A tyrosine flanked by a proline-rich loop and a patch of arginines is the landmark of this site on the target, the PHD finger protein ALFIN-LIKE of flowering plants (Mesangiospermae). Its helix continues as a strip of hydrophobic side chains, interrupted by serines and a histidine.

Target sequence: MEVGSISSTPRSVEEIFKDFSGRRTGIVRALTHDVDEFYGQCDPEKENLCLYGHADDSWEVTLPAEEVPPELPEPALGINFARDGMNRKDWLSLVAVHSDSWLLSVAFYFGARLNRNERYRSLSSYSILFFCAGFTVEVSFVR

Starting 89-residue minibinder: RDYRKEDFEEMIELLEEMEERIDDLMENGDYSEEVDILIRFLYADYIYAKTLIKNGSKNPEIFDAILEVLKPIVERMKRTFDEIEKLKQ

Here is the predicted structure of the unmutated complex.
Amino acid sequence: MEVGSISSTPRSVEEIFKDFSGRRTGIVRALTHDVDEFYGQCDPEKENLCLYGHADDSWEVTLPAEEVPPELPEPALGINFARDGMNRKDWLSLVAVHSDSWLLSVAFYFGARLNRNERYRSLSSYSILFFCAGFTVEVSFVR
Amino acid sequence: RDYRKEDFEEMIELLEEMEERIDDLMENGDYSEEVDILIRFLYADYIYAKTLIKNGSKNPEIFDAILEVLKPIVERMKRTFDEIEKLKQ
Repeated sequence: MEVGSISSTPRSVEEIFKDFSGRRTGIVRALTHDVDEFYGQCDPEKENLCLYGHADDSWEVTLPAEEVPPELPEPALGINFARDGMNRKDWLSLVAVHSDSWLLSVAFYFGARLNRNERYRSLSSYSILFFCAGFTVEVSFVR
Repeated sequence: RDYRKEDFEEMIELLEEMEERIDDLMENGDYSEEVDILIRFLYADYIYAKTLIKNGSKNPEIFDAILEVLKPIVERMKRTFDEIEKLKQ
């Protein structure tokens, strides 16, 4: 029985997948539909910026969390610093590769907690691996 | 001659060594909450780095940019390993 604390932390393989899918949707929107807005927000003259996908299908470019440790694994720091040193397509590809890495890191971070709680039930650890490892962000078709 | 590919191979070797240590930690997990949190972040960093190399190595145009980000991640993993070992004692 849960202690009565409600957190944003996913508690099941299905919740982890829903969380992953929302964050991926947000990032895909940033790199496709909203790409001009995203590109403009990644100003090389600002401090190190990160691209976040959120569970509610939204995206955000902002500074990293100040808390130690942060609530979640953090995405790549300072993606904006490379923006003007590369052509646009290559830079967006770089961001996409980082975003795929981050999405999986968050999913497996959540899965590690669930796997510990589910070891007495063994089957859920395999489900997490198959659900999460199959999703990636691809930007080759942005332009 | 692509010297950046040799740097990727060096990072892959480091990650493979770390993978075995991470697997051992995860398999033997009866640790304090503090150590448990560190192991989970270490695992997340490992997944991040592994995925970055796998996907990034397919695009030579971004090799240098990826290596610049990958190095700090690997250094953070090394520090996290050291902290875990300190706290286990």

Every structure and every effect on binding described here is computed rather than measured.

The binder's second helix runs from the landmark, target Tyr109, toward target His98 and Val97. The binder's following loop and third helix cover target Leu94. Each trial makes several swaps in the incumbent, the best binder so far.

## Trial 1

Benchmarked against the incumbent, p.Arg40Gln/p.Phe41Val ranks far lower for predicted binding. Binder Arg40 lies against target Tyr109, Ala112 and the like-charged Arg113, while binder Phe41 nestles between Tyr109 and the proline-rich loop. Valine may be too short to span that gap, but the variant cannot be placed reliably, so its contacts are unknown.

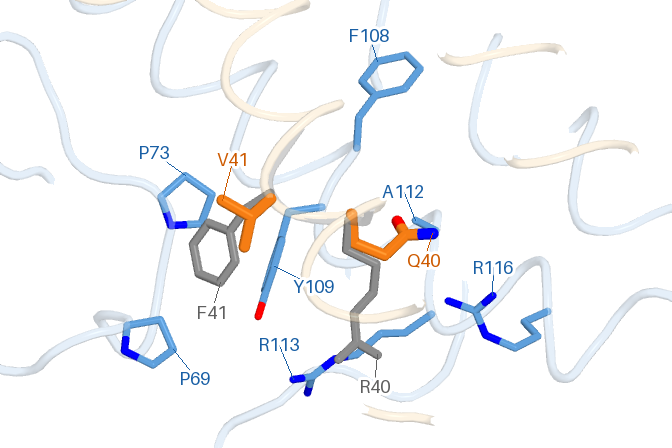
The p.Arg40Gln/p.Phe41Val swaps overlaid on the incumbent's pose near target Pro73, Tyr109 and Arg113, with old side chains gray, new ones orange and target residues blue. Only one of the repeated predictions is pictured each time, with dashes for its possible hydrogen bonds; the discussion ignores those that don't recur across predictions.

## Trial 2

As a result of p.Asp36Ser/p.Phe41Leu/p.Leu52Tyr, much predicted affinity is lost. Binder Ser36 gives up the salt bridge to target Arg116, while binder Leu41 keeps most of the phenylalanine's contacts. Binder Tyr52 hydrogen-bonds to target His98, and binder Tyr48 loses its bonds to target His98 and Ser101, suggesting that the tyrosines compete.

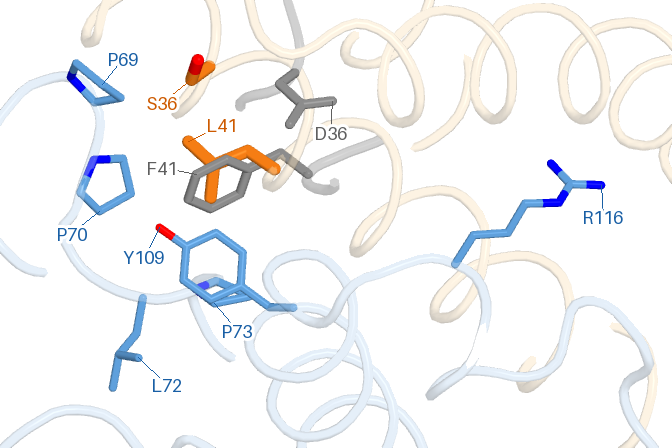
The p.Asp36Ser/p.Phe41Leu swaps beside target Pro69, Pro73, Tyr109 and Arg116.

## Trial 3

For modelled binding, p.Thr51Ser/p.Ile62Phe is very harmful. Binder Thr51 rests on target Ser101 and Leu104, and binder Ile62 on target Leu94. Serine removes a methyl group and phenylalanine adds bulk, but with no dependable model of the complex, neither can be singled out.

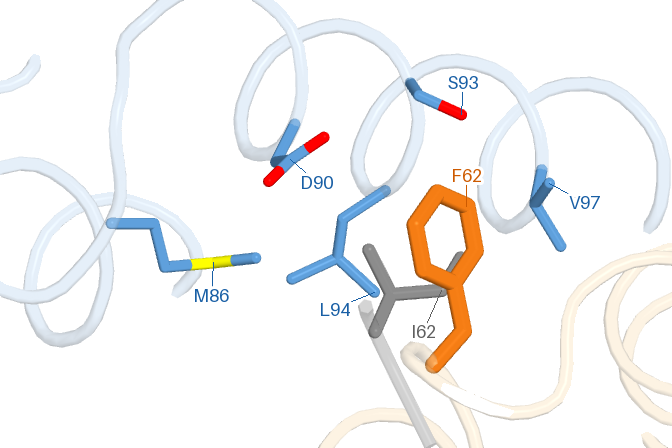
The p.Ile62Phe swap overlaid on the incumbent's pose near target Met86 and Leu94.

## Trial 4

Against the incumbent, p.Ile37His/p.Arg40Ala/p.Asn59Tyr ranks higher for predicted binding. Where binder Ile37 makes no lasting contact, His37 hydrogen-bonds to target Tyr109 and touches target Arg113. Binder Ala40 still meets both but removes a positive charge, which may help binder Glu33 form its new salt bridge with Arg113. Binder Tyr59 trades a hydrogen bond to target Ser93 for packing against target Ser93 and Val97. All three swaps are carried forward.

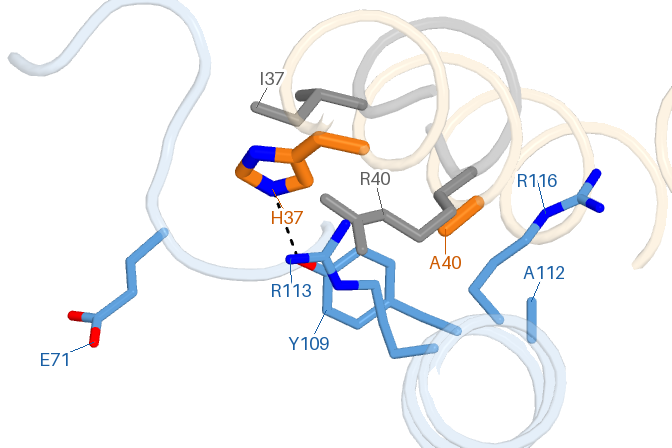
The p.Ile37His/p.Arg40Ala swaps beside target Tyr109 and Arg113.

## Trial 5

With p.Ile47Leu/p.Ile62Trp, predicted affinity falls steeply. Binder Ile47 sits against target Leu104, Ser105 and Phe108, and binder Ile62 against target Asp90 and Leu94. Leucine branches differently and tryptophan is much larger, so either might spoil the fit, though no trustworthy pose emerges to show how.

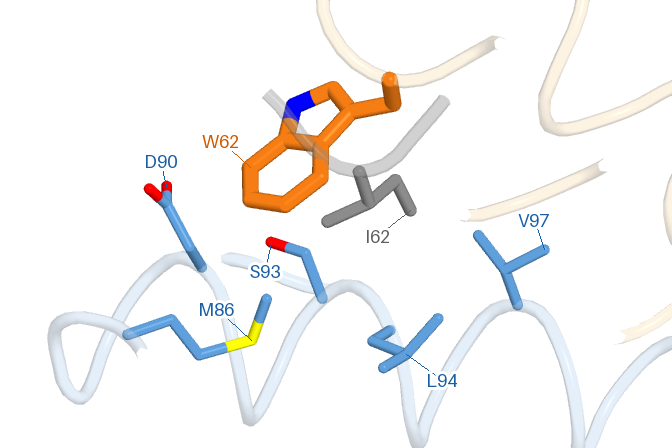
The p.Ile62Trp swap overlaid on the incumbent's pose near target Asp90 and Leu94.

## Trial 6

For predicted binding, p.Phe41Tyr/p.Tyr43Leu is essentially inconsequential. Binder Tyr41 hydrogen-bonds to the backbone of target Pro70 but leaves target Leu72 and Pro73. Binder Leu43 keeps target Phe108 and adds target Leu123, while binder Met26 loses target Ala112. Gains and losses may cancel, and the incumbent stays.

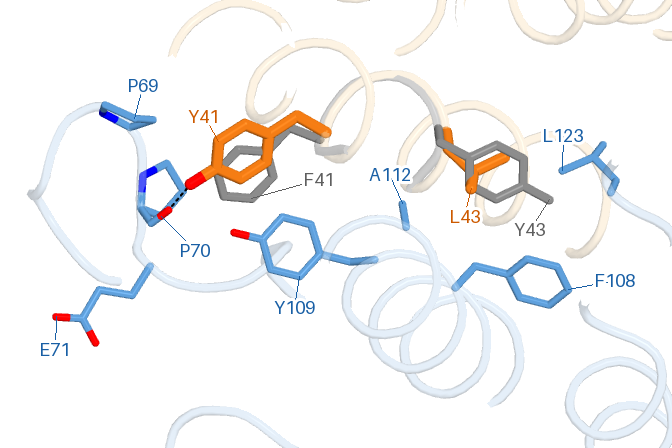
The p.Phe41Tyr/p.Tyr43Leu swaps beside target Pro70, Phe108, Tyr109 and Leu123.

## Trial 7

Compared with the incumbent, p.Ala40Met/p.Asn55Asp ranks far lower for computed binding. Binder Met40 reaches further, to target Ala112 and Arg116, while binder Asp55 only grazes target Val97, where asparagine packs. Binder Glu33 loses its salt bridge to target Arg113, and binder Tyr48 its hydrogen bond to target His98. The added packing apparently cannot compensate.

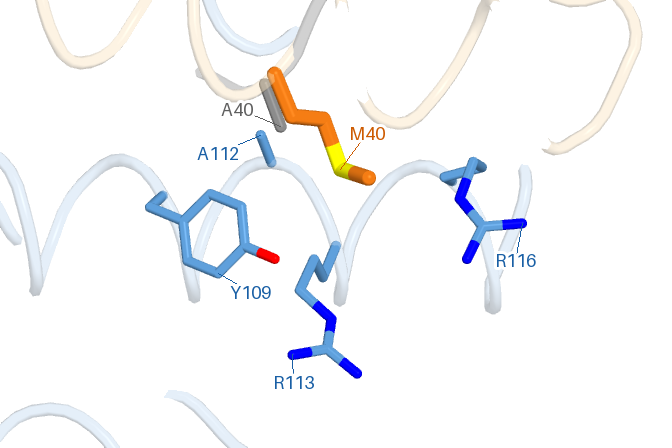
The p.Ala40Met swap beside target Tyr109, Ala112, Arg113 and Arg116.

## Trial 8

As a result of p.Asp36Lys/p.Ala44Gly/p.Ile62Phe, predicted affinity is lost. Binder position 36 stays marginal. Binder Gly44 makes a backbone hydrogen bond with target Ser105 but loses target Pro73, while binder Phe62 adds target Met86 and Ser93. Glycine's missing methyl and poor helix propensity may outweigh the new contacts.

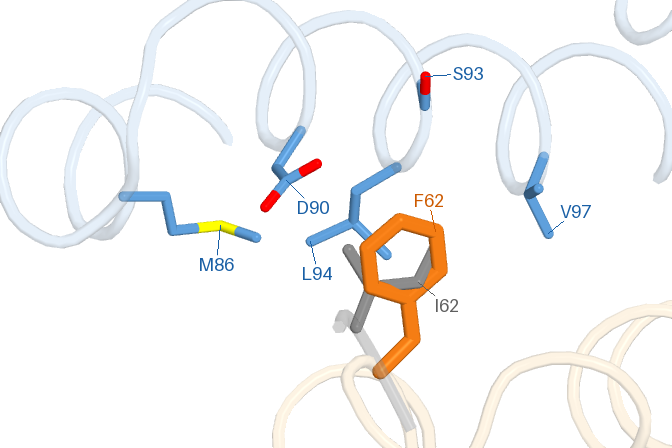
The p.Ile62Phe swap beside target Met86, Asp90, Ser93 and Leu94.

## Trial 9

For modelled binding, p.Met26Trp/p.Tyr48Ile/p.Leu52Gln is severely harmful. Binder Met26 touches target Ala112 and Leu123, binder Tyr48 bonds to target His98, and binder Leu52 covers target Val97 and His98. Isoleucine cannot supply that bond, and glutamine makes a greasy contact polar. These are plausible costs only, since the variant's placement is uncertain.

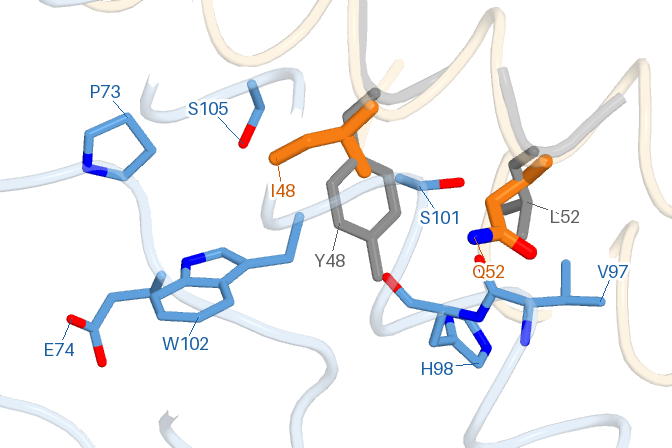
The p.Tyr48Ile/p.Leu52Gln swaps overlaid on the incumbent's pose near target Val97, His98 and Trp102.

## Trial 10

Benchmarked against the incumbent, p.Asp36Lys/p.Thr51Ser/p.Leu52Tyr ranks far lower for predicted binding. Binder Lys36, like the aspartate, only brushes target Arg113. Binder Ser51 gains a hydrogen bond to target Ser101 but loses target Leu104. As in trial 2, binder Tyr52 takes over target His98, and here binder Tyr48 bonds instead to the backbone of target Glu74.

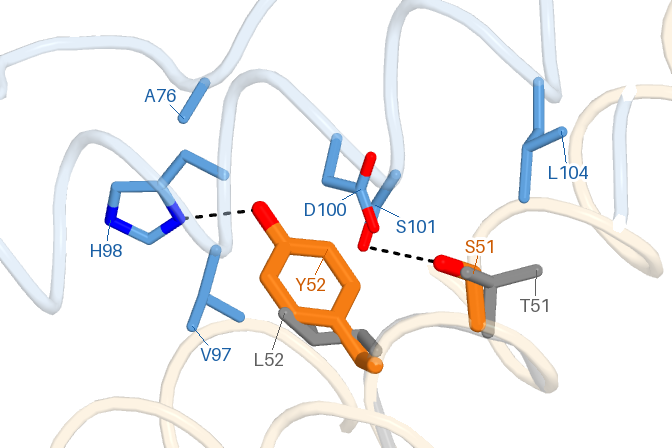
The p.Thr51Ser/p.Leu52Tyr swaps beside target His98, Ser101 and Leu104.

## Trial 11

With p.Glu33Ile/p.Leu52Pro/p.Ile62Met, expected affinity drops sharply. Isoleucine cannot keep binder Glu33's salt bridge to target Arg113, and methionine changes the side chain facing target Leu94. Proline probably distorts the binder's second helix opposite target Val97 and His98, but the modelled complex is too uncertain to confirm this.

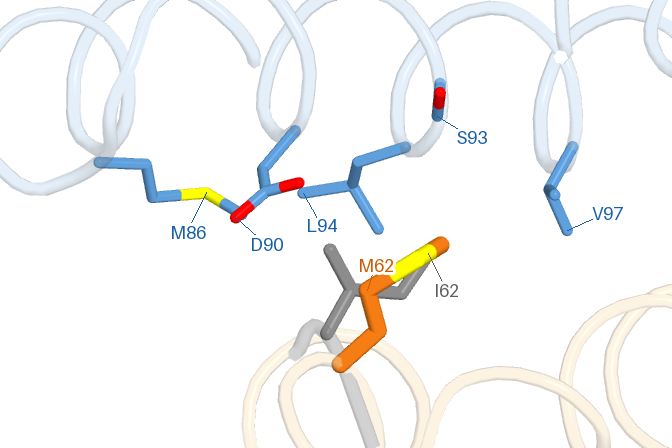
The p.Ile62Met swap with target Met86, Asp90 and Leu94.

## Trial 12

For predicted binding, p.Glu33Asn/p.Ile62Glu is harmful. Binder Asn33, shorter and neutral, reduces the salt bridge with target Arg113 to a glancing contact. Binder Glu62 only skims target Met86 and Leu94. A carboxylate probably suits this hydrophobic spot poorly, especially beside target Asp90.

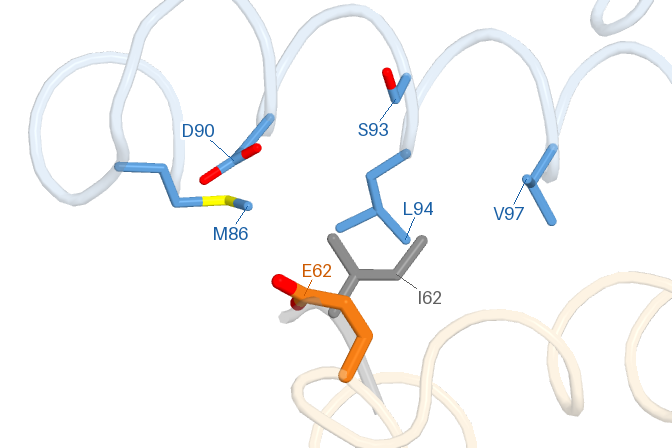
The p.Ile62Glu swap beside target Met86, Asp90 and Leu94.

## Trial 13

Against the incumbent, p.Asn28His/p.Tyr48Leu/p.Glu61Ile ranks far lower for modelled binding. Binder His28 loses a faint contact with target Arg116, and binder Ile61 removes a like charge beside target Asp90. Binder Leu48 still meets target Ser101 and Trp102, but loses target Ser105 and the hydrogen bond to target His98, which seems the likeliest cost.

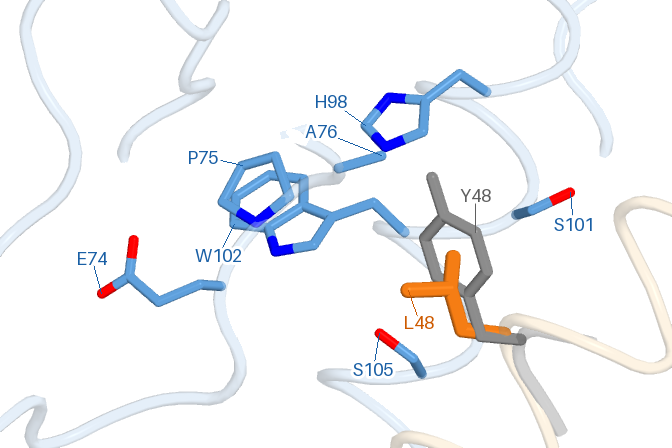
The p.Tyr48Leu swap beside target His98, Ser101, Trp102 and Ser105.

## Trial 14

As a result of p.Met26Arg/p.Leu52Tyr, much computed affinity is lost. Binder Arg26 abandons methionine's contacts with target Ala112 and Leu123 and scarcely reaches target Arg119. The binder shifts on the target, and once more its Tyr52 bonds to target His98 while its Tyr48 lets go.

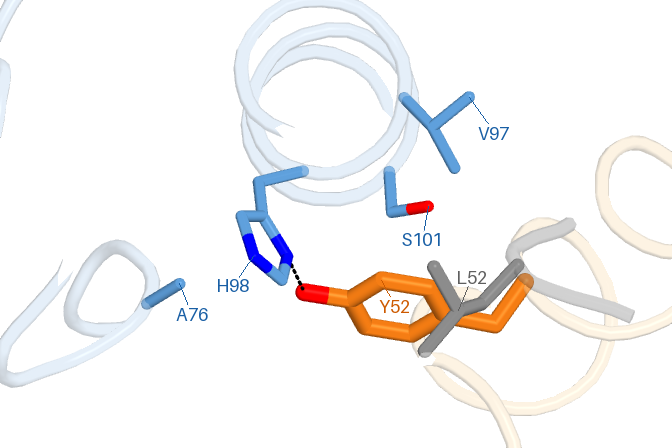
The p.Leu52Tyr swap beside target Val97, His98 and Ser101.

## Trial 15

For predicted binding, p.Asn28Lys/p.Gly29Asp makes little difference. Both binder loop positions begin in fleeting contact with target Arg116. Binder Asp29 remains so, while binder Lys28 brushes target Arg119 and Tyr120. Binder Met26 and Glu27 gain backbone hydrogen bonds to Tyr120 without evident benefit, and the incumbent stays.

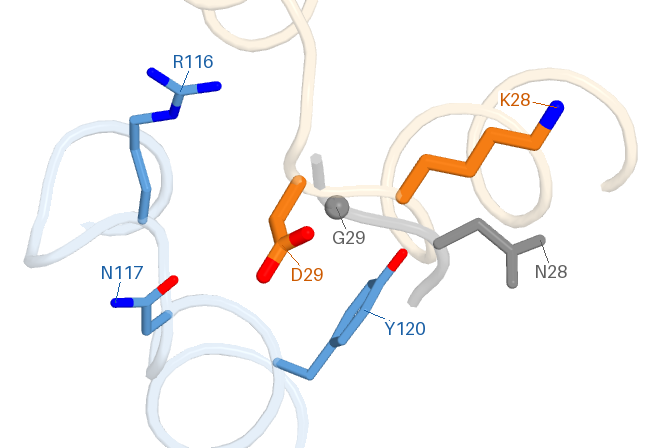
The p.Asn28Lys/p.Gly29Asp swaps beside target Arg116, Asn117 and Tyr120.

## Trial 16

Compared with the incumbent, p.Asp36Gly/p.Thr51Leu/p.Ile62Glu ranks far lower for predicted binding. No credible pose is found, leaving only chemical inference. Binder Gly36 may loosen its helix, binder Leu51 may crowd target Ser101 and Leu104 where threonine fits, and binder Glu62 again brings negative charge toward target Asp90.

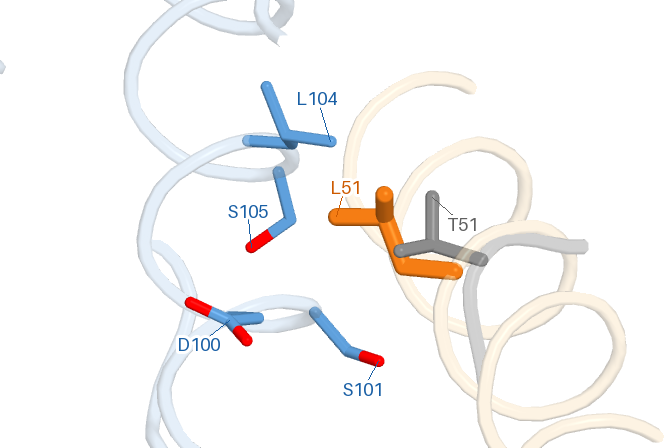
The p.Thr51Leu swap overlaid on the incumbent's pose near target Ser101 and Leu104.

## Trial 17

With p.Glu33Ala/p.Ala44His/p.Leu52Ile, a great deal of predicted affinity is lost. Binder Ala44 tucks against target Pro73 and Ser105, where histidine may not fit. Binder Ala33 cannot pair with target Arg113, and binder Ile52 changes the branching opposite target Val97 and His98. The variant has no well-defined placement, so the cause remains open.

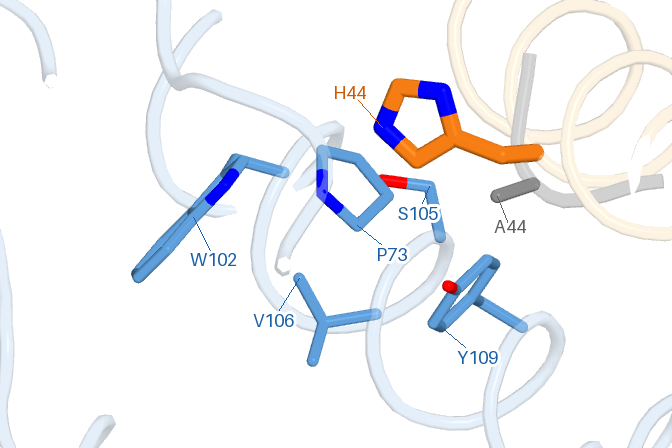
The p.Ala44His swap with target Pro73, Ser105 and Tyr109.

## Trial 18

For predicted binding, p.Phe41Leu/p.Val69Gln is beneficial. Binder Leu41 keeps target Pro73 and Tyr109 and exchanges target Pro70 and Leu72 for Pro69. Binder Gln69 touches target His98, as valine does. Binder His37 now hydrogen-bonds to the backbone of target Pro70 and meets target Glu71, and binder Leu38 reaches target Pro69. The smaller leucine may let its neighbours approach the loop, though neither swap is tested alone. Both are carried forward.

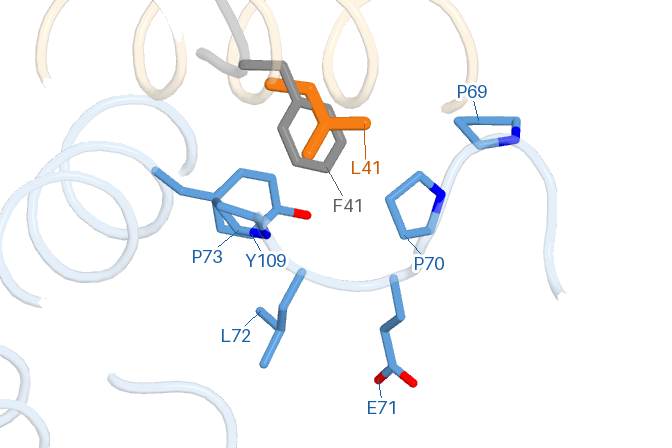
The p.Phe41Leu swap beside target Pro69, Pro70, Pro73 and Tyr109.

## Trial 19

Benchmarked against the incumbent, p.Gly29Asp/p.Lys54Val ranks about equally for predicted binding. Binder Asp29 makes fuller contact with target Arg116 than glycine does, while binder position 54 has no consistent partner before or after. Neither swap is kept.

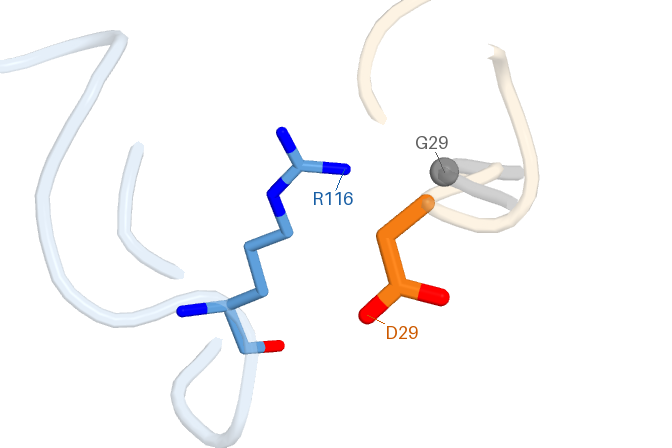
The p.Gly29Asp swap beside target Arg116.

## What this target wants

The best design is that of trial 18, carrying p.Ile37His/p.Arg40Ala/p.Phe41Leu/p.Asn59Tyr/p.Val69Gln. It ranks far above the start for predicted binding, and its interface is modelled with confidence.

Final sequence: RDYRKEDFEEMIELLEEMEERIDDLMENGDYSEEVDHLIALLYADYIYAKTLIKNGSKYPEIFDAILEQLKPIVERMKRTFDEIEKLKQ

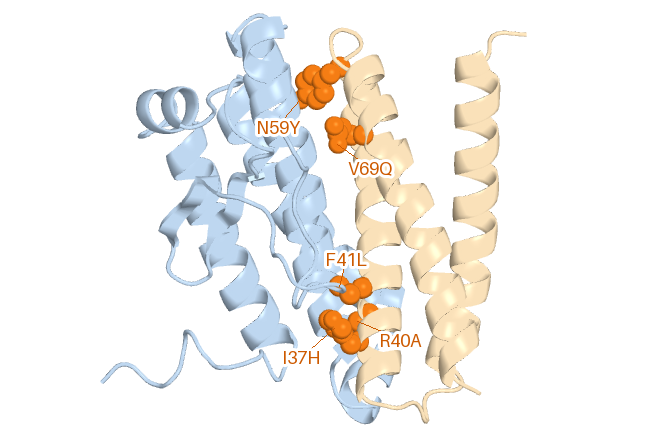
The whole final complex, with the target pale blue, the binder pale orange and side chains that differ from the start as orange spheres.

Because swaps always come in groups, preferences at single positions are inferences. At the centre, the predictions favor binder Tyr48 hydrogen-bonded to target His98, since every variant seen to lose that bond fares far worse. Around it, they favor the binder's small Ala44 and its Ile47, Thr51 and Leu52, which lay nonpolar surface along the target helix.

Near target Tyr109 and the proline-rich loop, they favor a hydrogen-bonding histidine at binder position 37, a small neutral residue at 40 and leucine at 41, although aromatic rings are tolerated there. An acid at binder position 33 complements target Arg113. At the other end, they favor binder Ile62 against target Leu94, and binder Tyr59, which in the final model rests on target Val97 and hydrogen-bonds to target Glu138. Binder positions 28, 29 and 54 appear permissive, and 43 accepts leucine.

On the binder, the predictions argue against a competing tyrosine or a proline at 52, aliphatic residues at 48, glycine or bulk at 44, long or positive side chains at 40, and an acid or a large ring at 62.